# A minibinder for the propanediol dehydratase small subunit

Target sequence: MTISAHSGRGLEQVTVEAARNGDLTLDDIRISRETLLVQAEAAEATGSAQLGTNLRRAAELTALSTDDMLAAYEALRPGRSTFEELEELAQRLVAQEAHACAELVREAAAAYRRRGLLR

Starting binder: MIDIEKLSEEELDKKLKEVEEEILSTDDPRGVFGFVILRPALSKFVEQVEEKKGELSEEEIKELYSQVNKKKREVLKLKKEILEDIQSN

The predicted pose of the binder on its target:
Amino acid sequence: MTISAHSGRGLEQVTVEAARNGDLTLDDIRISRETLLVQAEAAEATGSAQLGTNLRRAAELTALSTDDMLAAYEALRPGRSTFEELEELAQRLVAQEAHACAELVREAAAAYRRRGLLR
Amino acid sequence: MIDIEKLSEEELDKKLKEVEEEILSTDDPRGVFGFVILRPALSKFVEQVEEKKGELSEEEIKELYSQVNKKKREVLKLKKEILEDIQSN
């Protein structure tokens, strides 16, 4: 399945006028980092530690373009990437200050190697 | 298979939350990326509509909220596809 979206529009470009013209796109509906962090704290407070961890990971990604996130999604598909390609992805995530996501990718690369799911 | 087009607005909101939590609970590392790609920022749009509500006709307001619900259904369809993709491989 292919998910296609233009990147690059900021939240300030989402307007009533854009909606009237039928221009409201997936790029216009990005979520805020602050909202995800509030949700993560709530999940942790109710004992949902894994959900909280994933919400904090998601908060790191709100600054990435849709294209970058889609590329990461596809790179993490079993059988798609070499160990080195996944390490490169982790390094790009570090450069974007997405440290928890970079750890997730590095863990995935190690697990895929053990499971025979690298390319 | 759920017919997304037949969900009421309340059922749609509930189902979106359920699917999002399911994606975020998976062991697959793709889940976090799939979740963020498609989470709508509809709250900001609704706030903008509410701020301009006095300048809009009742018919215009109804149409704008209809577009919000249409976008929610599109997002739900795509999130269900991501969940199914993760569950299949």

The site on the propanediol dehydratase small subunit is mostly helical. It runs from a hydrophobic surface around target Ala58, Leu61, Met69 and Leu76 to a loop bearing target Ile29, Arg30 and Ile31. The binder lays its second helix along this surface, with support from its first and third. Every structure and binding outcome here is computed, and none comes from measurement.

Each variant is built on the incumbent, the best design so far, and compared with it. Edits always refer to binder residues.

## The central helix and its neighbours

Binder Val32 rests against target Asn54, Arg57 and Ala58, and binder Arg39 against target Ile31. Is binding diminished in the V32W/R39H variant?

Prediction: Yes, greatly diminished. The binder can no longer be placed reliably. Tryptophan may be too bulky for valine's space, although R39H could also contribute.

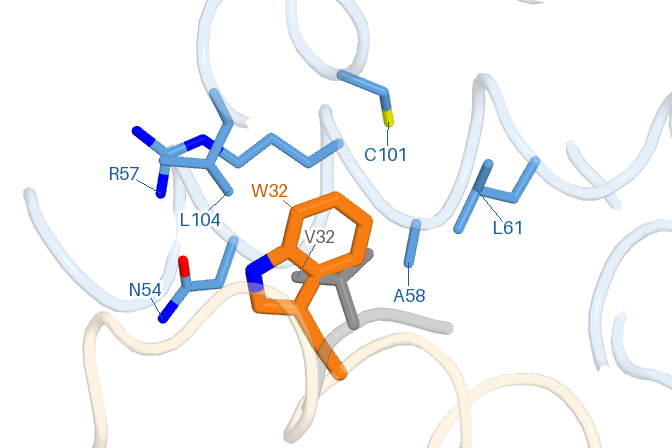
V32W near target Asn54, Arg57 and Ala58, with the old side chain gray, the new one orange and target residues blue. Throughout, dashed lines are the polar contacts of just the one model drawn; the text goes by what most predictions agree on, which may be fewer bonds.

Binder Pro40 touches target Ile29 and binder Ile82 touches target Tyr73, while binder Glu47 and Ser57 lack stable partners. Does P40K/E47D/S57A/I82M reduce binding?

Prediction: No, it increases it, and this variant becomes the incumbent. In a shifted pose, Lys40 hydrogen-bonds to the backbone of target Thr62 and Leu64, and Asp47 forms a salt bridge with target Arg30. Met82 keeps the tyrosine contact and Ala57 stays free. The new polar links may help, as may removing a proline from a helix, but no edit is isolated.

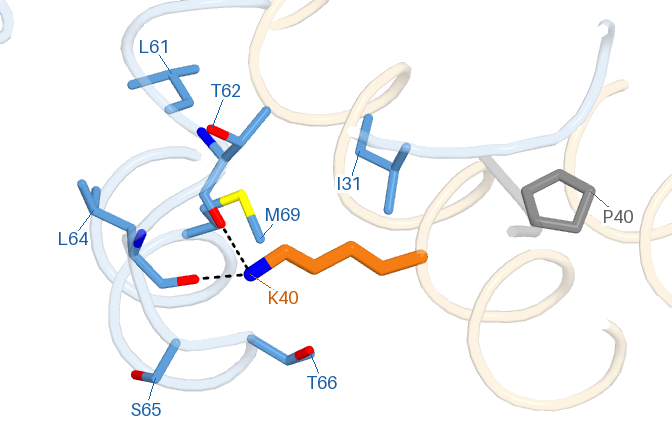
P40K near target Ile31, Thr62, Leu64 and Met69, with the old binder laid onto the new pose.

Binder Glu20 grazes target Asp28, and binder Phe35 nestles among target Leu36, Leu55 and Ala58. Would E20L/F35Y leave binding unaffected?

Prediction: No, binding would drop. The binder moves, Leu20 finds no partner, and Tyr35 retains only target Ala58. A hydroxyl may be unwelcome in this nonpolar patch.

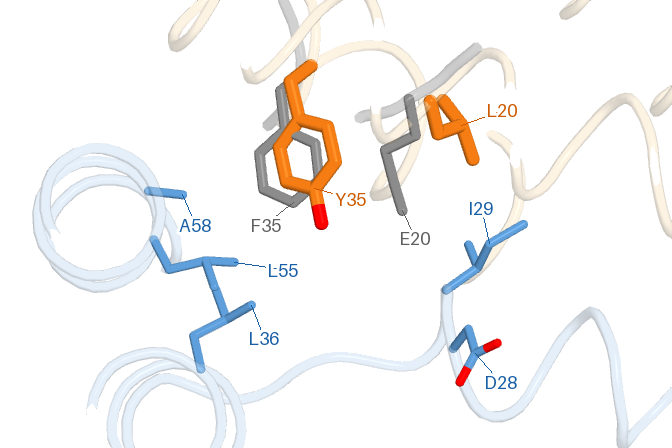
F35Y and E20L with target Asp28, Leu36, Leu55 and Ala58.

Besides Phe35 in that patch, the binder has Val46 on target Leu26, Ile29 and Arg30, and its Ile61 on target Val16; its Lys71 is now unengaged. Is binding diminished in the F35P/V46A/I61T/K71L variant?

Prediction: No, it is about the same, so the incumbent stays. The first three positions lose their contacts as the pose shifts, while Leu71 reaches target Val14. The ring at position 35 seems dispensable, at least in this combination.

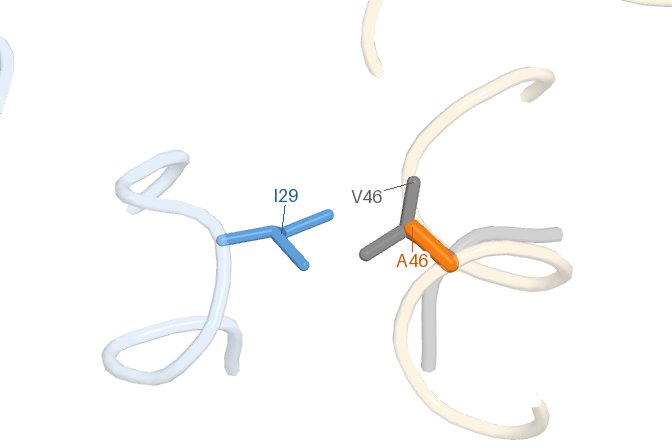
V46A beside target Ile29, with the old binder laid onto the new pose.

## The first helix and adjoining loop

Binder Leu24 lies against target Leu51, Asn54 and Leu55, and the binder's loop residue Pro29 against target Leu76, Leu104 and Ala108. Does L24Y/P29I reduce binding?

Prediction: Yes, it reduces it sharply. Both positions keep their partners, and binder Ile29 adds target Val105, so their contacts do not explain the loss. Crowding by tyrosine or a less rigid loop is possible.

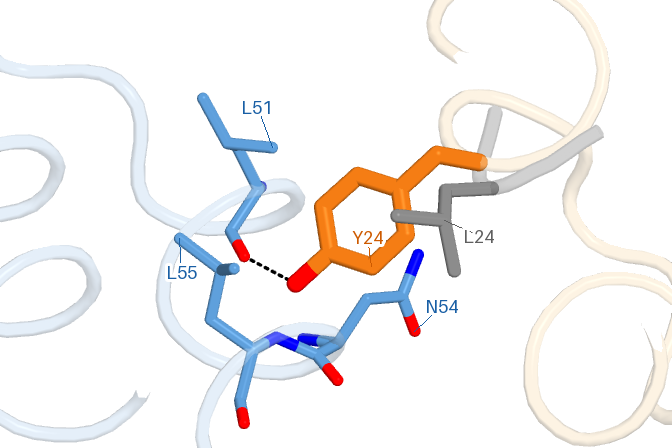
L24Y against target Leu51, Asn54 and Leu55.

## Polar contacts along the second and third helices

Binder Lys40 bonds to the backbone of target Thr62 and Leu64, and binder Glu58 to target Gln13. Is it true that K40Q/E58S would leave binding unaffected?

Prediction: Yes, essentially unaffected, and the edits are not kept. Gln40 preserves the bond to target Thr62, while Ser58 loses contact. A positive charge at position 40 appears optional.

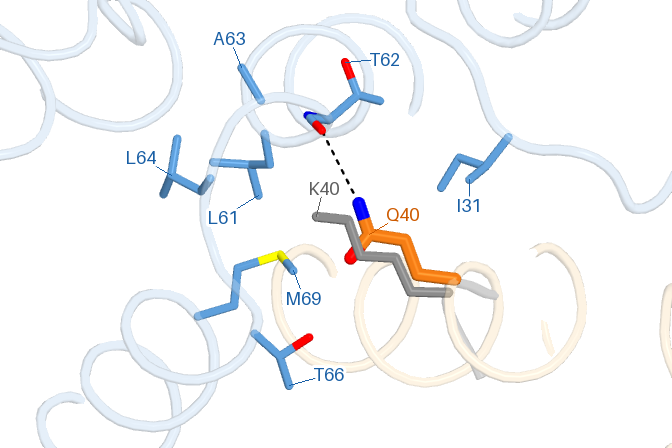
K40Q near target Ile31, Thr62 and Leu64.

Binder Val36 sits among target Ile31, Ala58, Leu61 and Met69, and binder Glu50 pairs with target Arg30. Is binding diminished in the V36Y/E50W variant?

Prediction: No, it is roughly unchanged, and the incumbent stands. In an altered pose, Tyr36 bonds to the backbone of target Thr62 while binder Lys40 lets go of it. Trp50 trades the salt bridge for packing against target Thr15, Ala18 and Leu26. Gains and losses may cancel.

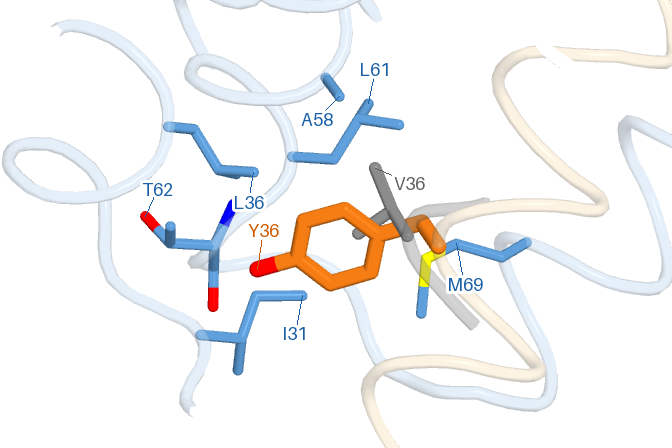
V36Y among target Ile31, Ala58, Leu61, Thr62 and Met69.

Binder Lys53 hydrogen-bonds to the backbone of target Ala19 and Arg20, and binder Glu58 engages target Gln13. Does K53E/E58R reduce binding?

Prediction: Yes, it reduces it. Glu53 exchanges its hydrogen bonds for a salt bridge with target Arg20, and Arg58 has no partner. The K40Q/E58S variant tolerates similar losses, so the charge reversals themselves may matter.

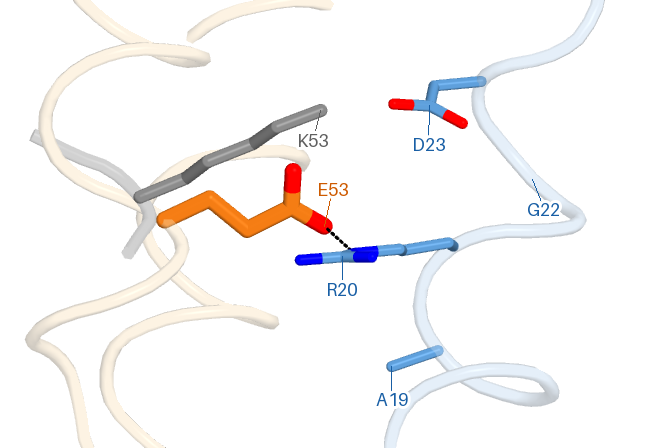
K53E near target Ala19 and Arg20.

## Around target Leu76

Binder Pro29 leans on target Leu76, Leu104 and Ala108, while binder Ser43 bonds to the backbone of target Ile31. Would P29I/S43Y leave binding unaffected?

Prediction: No, binding would drop. The isoleucine touches target Val105 instead of Ala108, and Tyr43 loses the hydrogen bond. P29I recurs in a weaker design, which casts suspicion on it without isolating it.

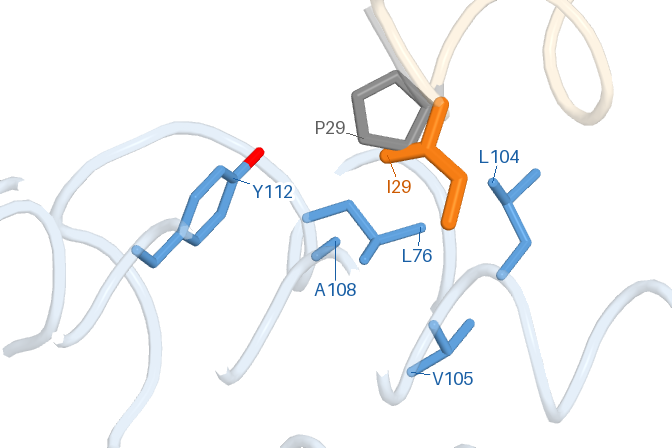
P29I among target Leu76, Leu104, Val105 and Ala108.

Binder Arg30 lies along target Tyr73, Leu76 and Arg77, and binder Phe33 sits among target Leu61, Ala72, Leu76, Leu93 and Val105. Binder Phe35 covers the target Leu55 patch, and binder Glu50 pairs with target Arg30. Is binding diminished in the R30K/F33Y/F35Y/E50K variant?

Prediction: Yes, severely. Lys30 keeps arginine's neighbours, but Tyr33 loses target Leu93 and Val105. Binder Tyr35 loses target Leu55, and binder Lys50 switches to target Asp27. Putting hydroxyls into hydrophobic surroundings is a plausible cost.

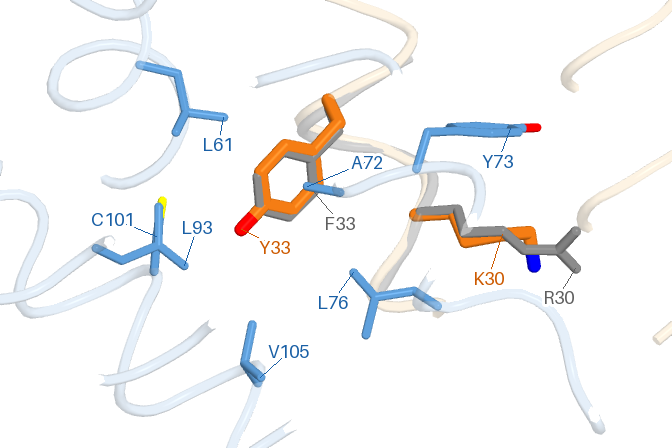
F33Y and R30K with target Leu61, Tyr73, Leu76 and Leu93.

Binder Arg30 sits close to the similarly charged target Arg77, and binder Tyr65 touches target Leu24. Does R30M/Y65V reduce binding?

Prediction: Yes, it reduces it. Met30 keeps the same neighbours, Val65 loses contact, and the pose changes. Any relief of charge repulsion is apparently outweighed, though either edit could be responsible.

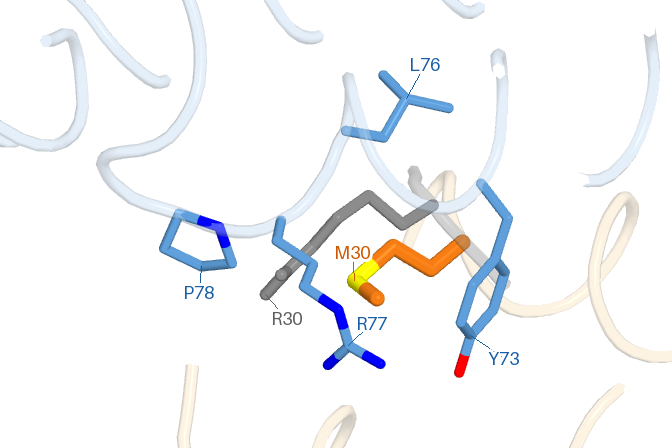
R30M beside target Tyr73, Leu76 and Arg77.

Binder Arg30 and Phe33 both touch target Leu76, binder Val32 rests by target Ala58, and the backbone of binder Leu56 bonds to target Arg20. Would R30M/V32H/F33Y/L56I leave binding unaffected?

Prediction: No, binding would drop steeply. No dependable pose emerges, so new contacts cannot be read. As with V32W, a ring at position 32 may crowd the target helix, but the accompanying edits cloud that inference.

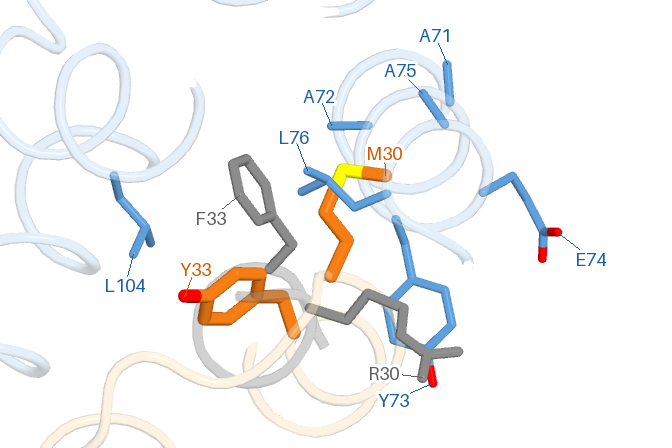
F33Y and R30M near target Ala72, Tyr73 and Leu76, with the variant laid onto the incumbent's pose.

## The third helix

Binder Lys79 and Lys80 make no lasting contact with the target. Is binding diminished in the K79M/K80I variant?

Prediction: No; it is enhanced, and both edits enter the incumbent. Neither new side chain engages the target. Elsewhere, binder Val32 gains target Leu61, and binder Arg39 and Lys72 form new contacts with target Ile29, while other contacts lapse. The effect is presumably indirect, and the contacts do not settle its cause.

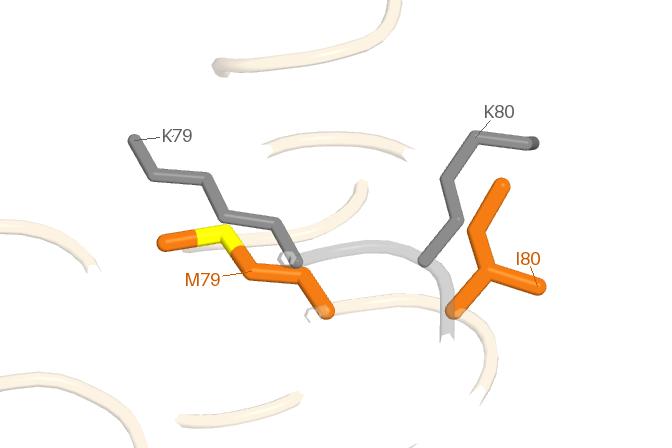
K79M and K80I, with no target residue near enough to draw.

## The target's loop and the flanking patches

Binder Leu24 meets target Leu51, Asn54 and Leu55, and binder Ile37 meets target Met69 and Leu70. Binder Arg39 and Val46 both engage target Ile29. Does L24D/I37M/R39I/V46W reduce binding?

Prediction: Yes, by a wide margin. The binder shifts, Asp24 loses contact, and Ile39 gives up arginine's bond to the target backbone. Met37 keeps its partners and Trp46 spreads across the loop. The extra packing apparently cannot offset the losses at positions 24 and 39.

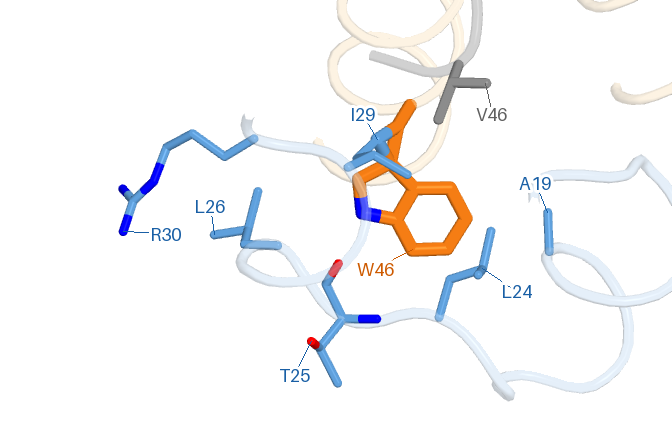
V46W beside target Ala19, Thr25, Leu26 and Ile29.

Binder Glu20 has no regular partner, while binder Ser43 touches target Arg30 and bonds to the backbone of target Ile31. Is it true that E20D/S43T would leave binding unaffected?

Prediction: No, binding would rise, making this variant the incumbent. Thr43 preserves serine's contacts and Asp20 remains free. Threonine may hold its hydroxyl in place more firmly, but no new contact explains the gain or separates the edits.

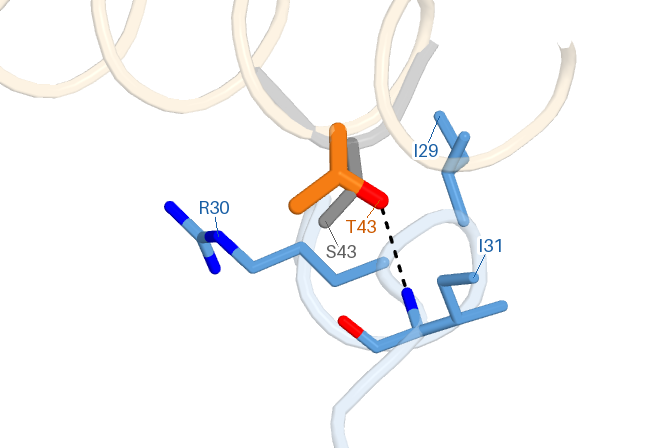
S43T beside target Ile29, Arg30 and Ile31.

Binder Ser25 brushes target Gln50, Leu51 and Asn54, and binder Asn89 skims target Arg77 and Pro78. Binder Pro29 occupies the target Leu104 patch, and binder Thr43 bonds to target Ile31. Is binding diminished in the S25Y/P29V/T43E/N89Y variant?

Prediction: Yes, greatly. Val29 and Glu43 retain their partners, and the tyrosines add contacts, including target Ser48 and Pro78 respectively. These contacts leave the decline unexplained, although the loop proline is again missing.

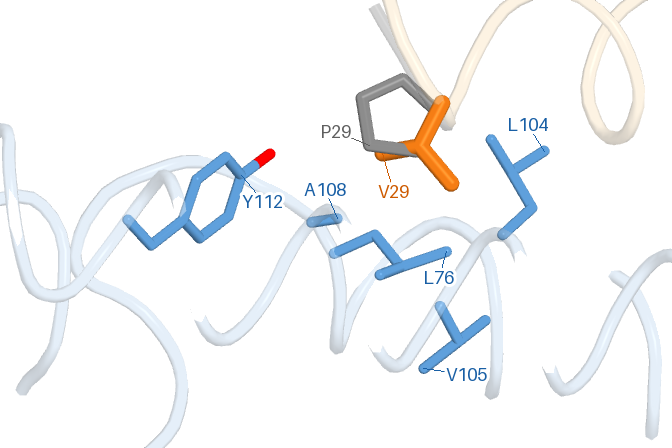
P29V among target Leu76, Leu104 and Ala108.

Binder Arg39 bonds to the backbone of target Ile29 and touches target Ile31, while binder Lys72 rests on target Ile29. Does R39E/K72N reduce binding?

Prediction: Yes, it reduces it sharply. The pose moves, Glu39 keeps only target Ile31, and Asn72 disengages. Charged glutamate cannot donate a hydrogen bond to a backbone carbonyl, which may account for part of the loss.

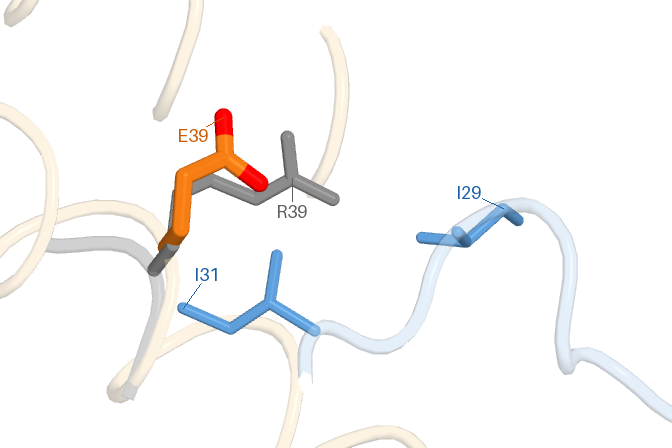
R39E beside target Ile29 and Ile31.

Binder Leu24 covers target Leu51, Asn54 and Leu55, and binder Ile37 adjoins target Met69 and Leu70. Would L24S/I37M leave binding unaffected?

Prediction: No, binding would drop. Ser24 keeps its backbone bond to target Asn54 but loses the packing, whereas Met37 retains its partners and adds target Thr66. The missing leucine is the likelier cause.

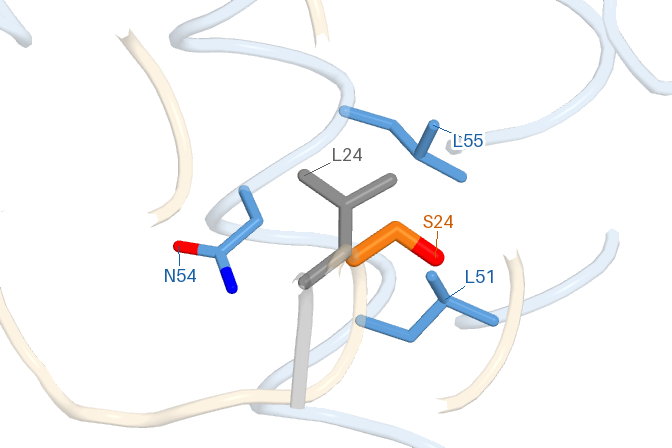
L24S beside target Leu51, Asn54 and Leu55.

## The whole interface

The best design carries E20D, P40K, S43T, E47D, S57A, K79M, K80I and I82M. It is predicted to bind far better than the starting binder, with a confidently modelled interface.

Final binder: MIDIEKLSEEELDKKLKEVDEEILSTDDPRGVFGFVILRKALTKFVDQVEEKKGELAEEEIKELYSQVNKKKREVLKLMIEMLEDIQSN

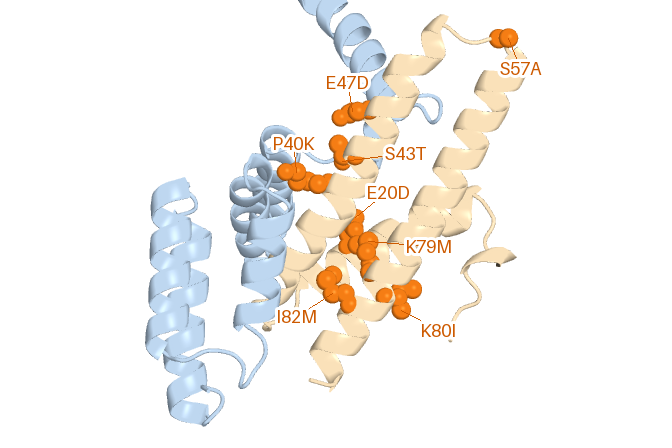
The final complex, with the target pale blue, the binder pale orange and side chains that differ from the start as orange spheres.

What does this target want from a binder?

On the target's helical surface, the predictions favor closely fitted nonpolar side chains: binder Leu24, Pro29, a compact Val32 and Phe33, supported by Val36 and Ile37. Binder Phe35 and Val46 add packing but seem less essential.

Toward the target's loops, the predictions favor hydrogen-bond donors that reach exposed backbone: binder Arg39 to target Ile29, binder Thr43 to target Ile31, and lysine or glutamine at binder position 40 to target Thr62. Binder Asp47 supplies an acidic partner for target Arg30.

The predictions disfavor variants with rings at binder position 32, tyrosine at 33 or 35, small polar residues or tyrosine at 24, or replacements for binder Pro29, Arg30 or Arg39. Because every variant combines edits, these preferences remain inferences, and added contacts alone are a poor guide to predicted binding.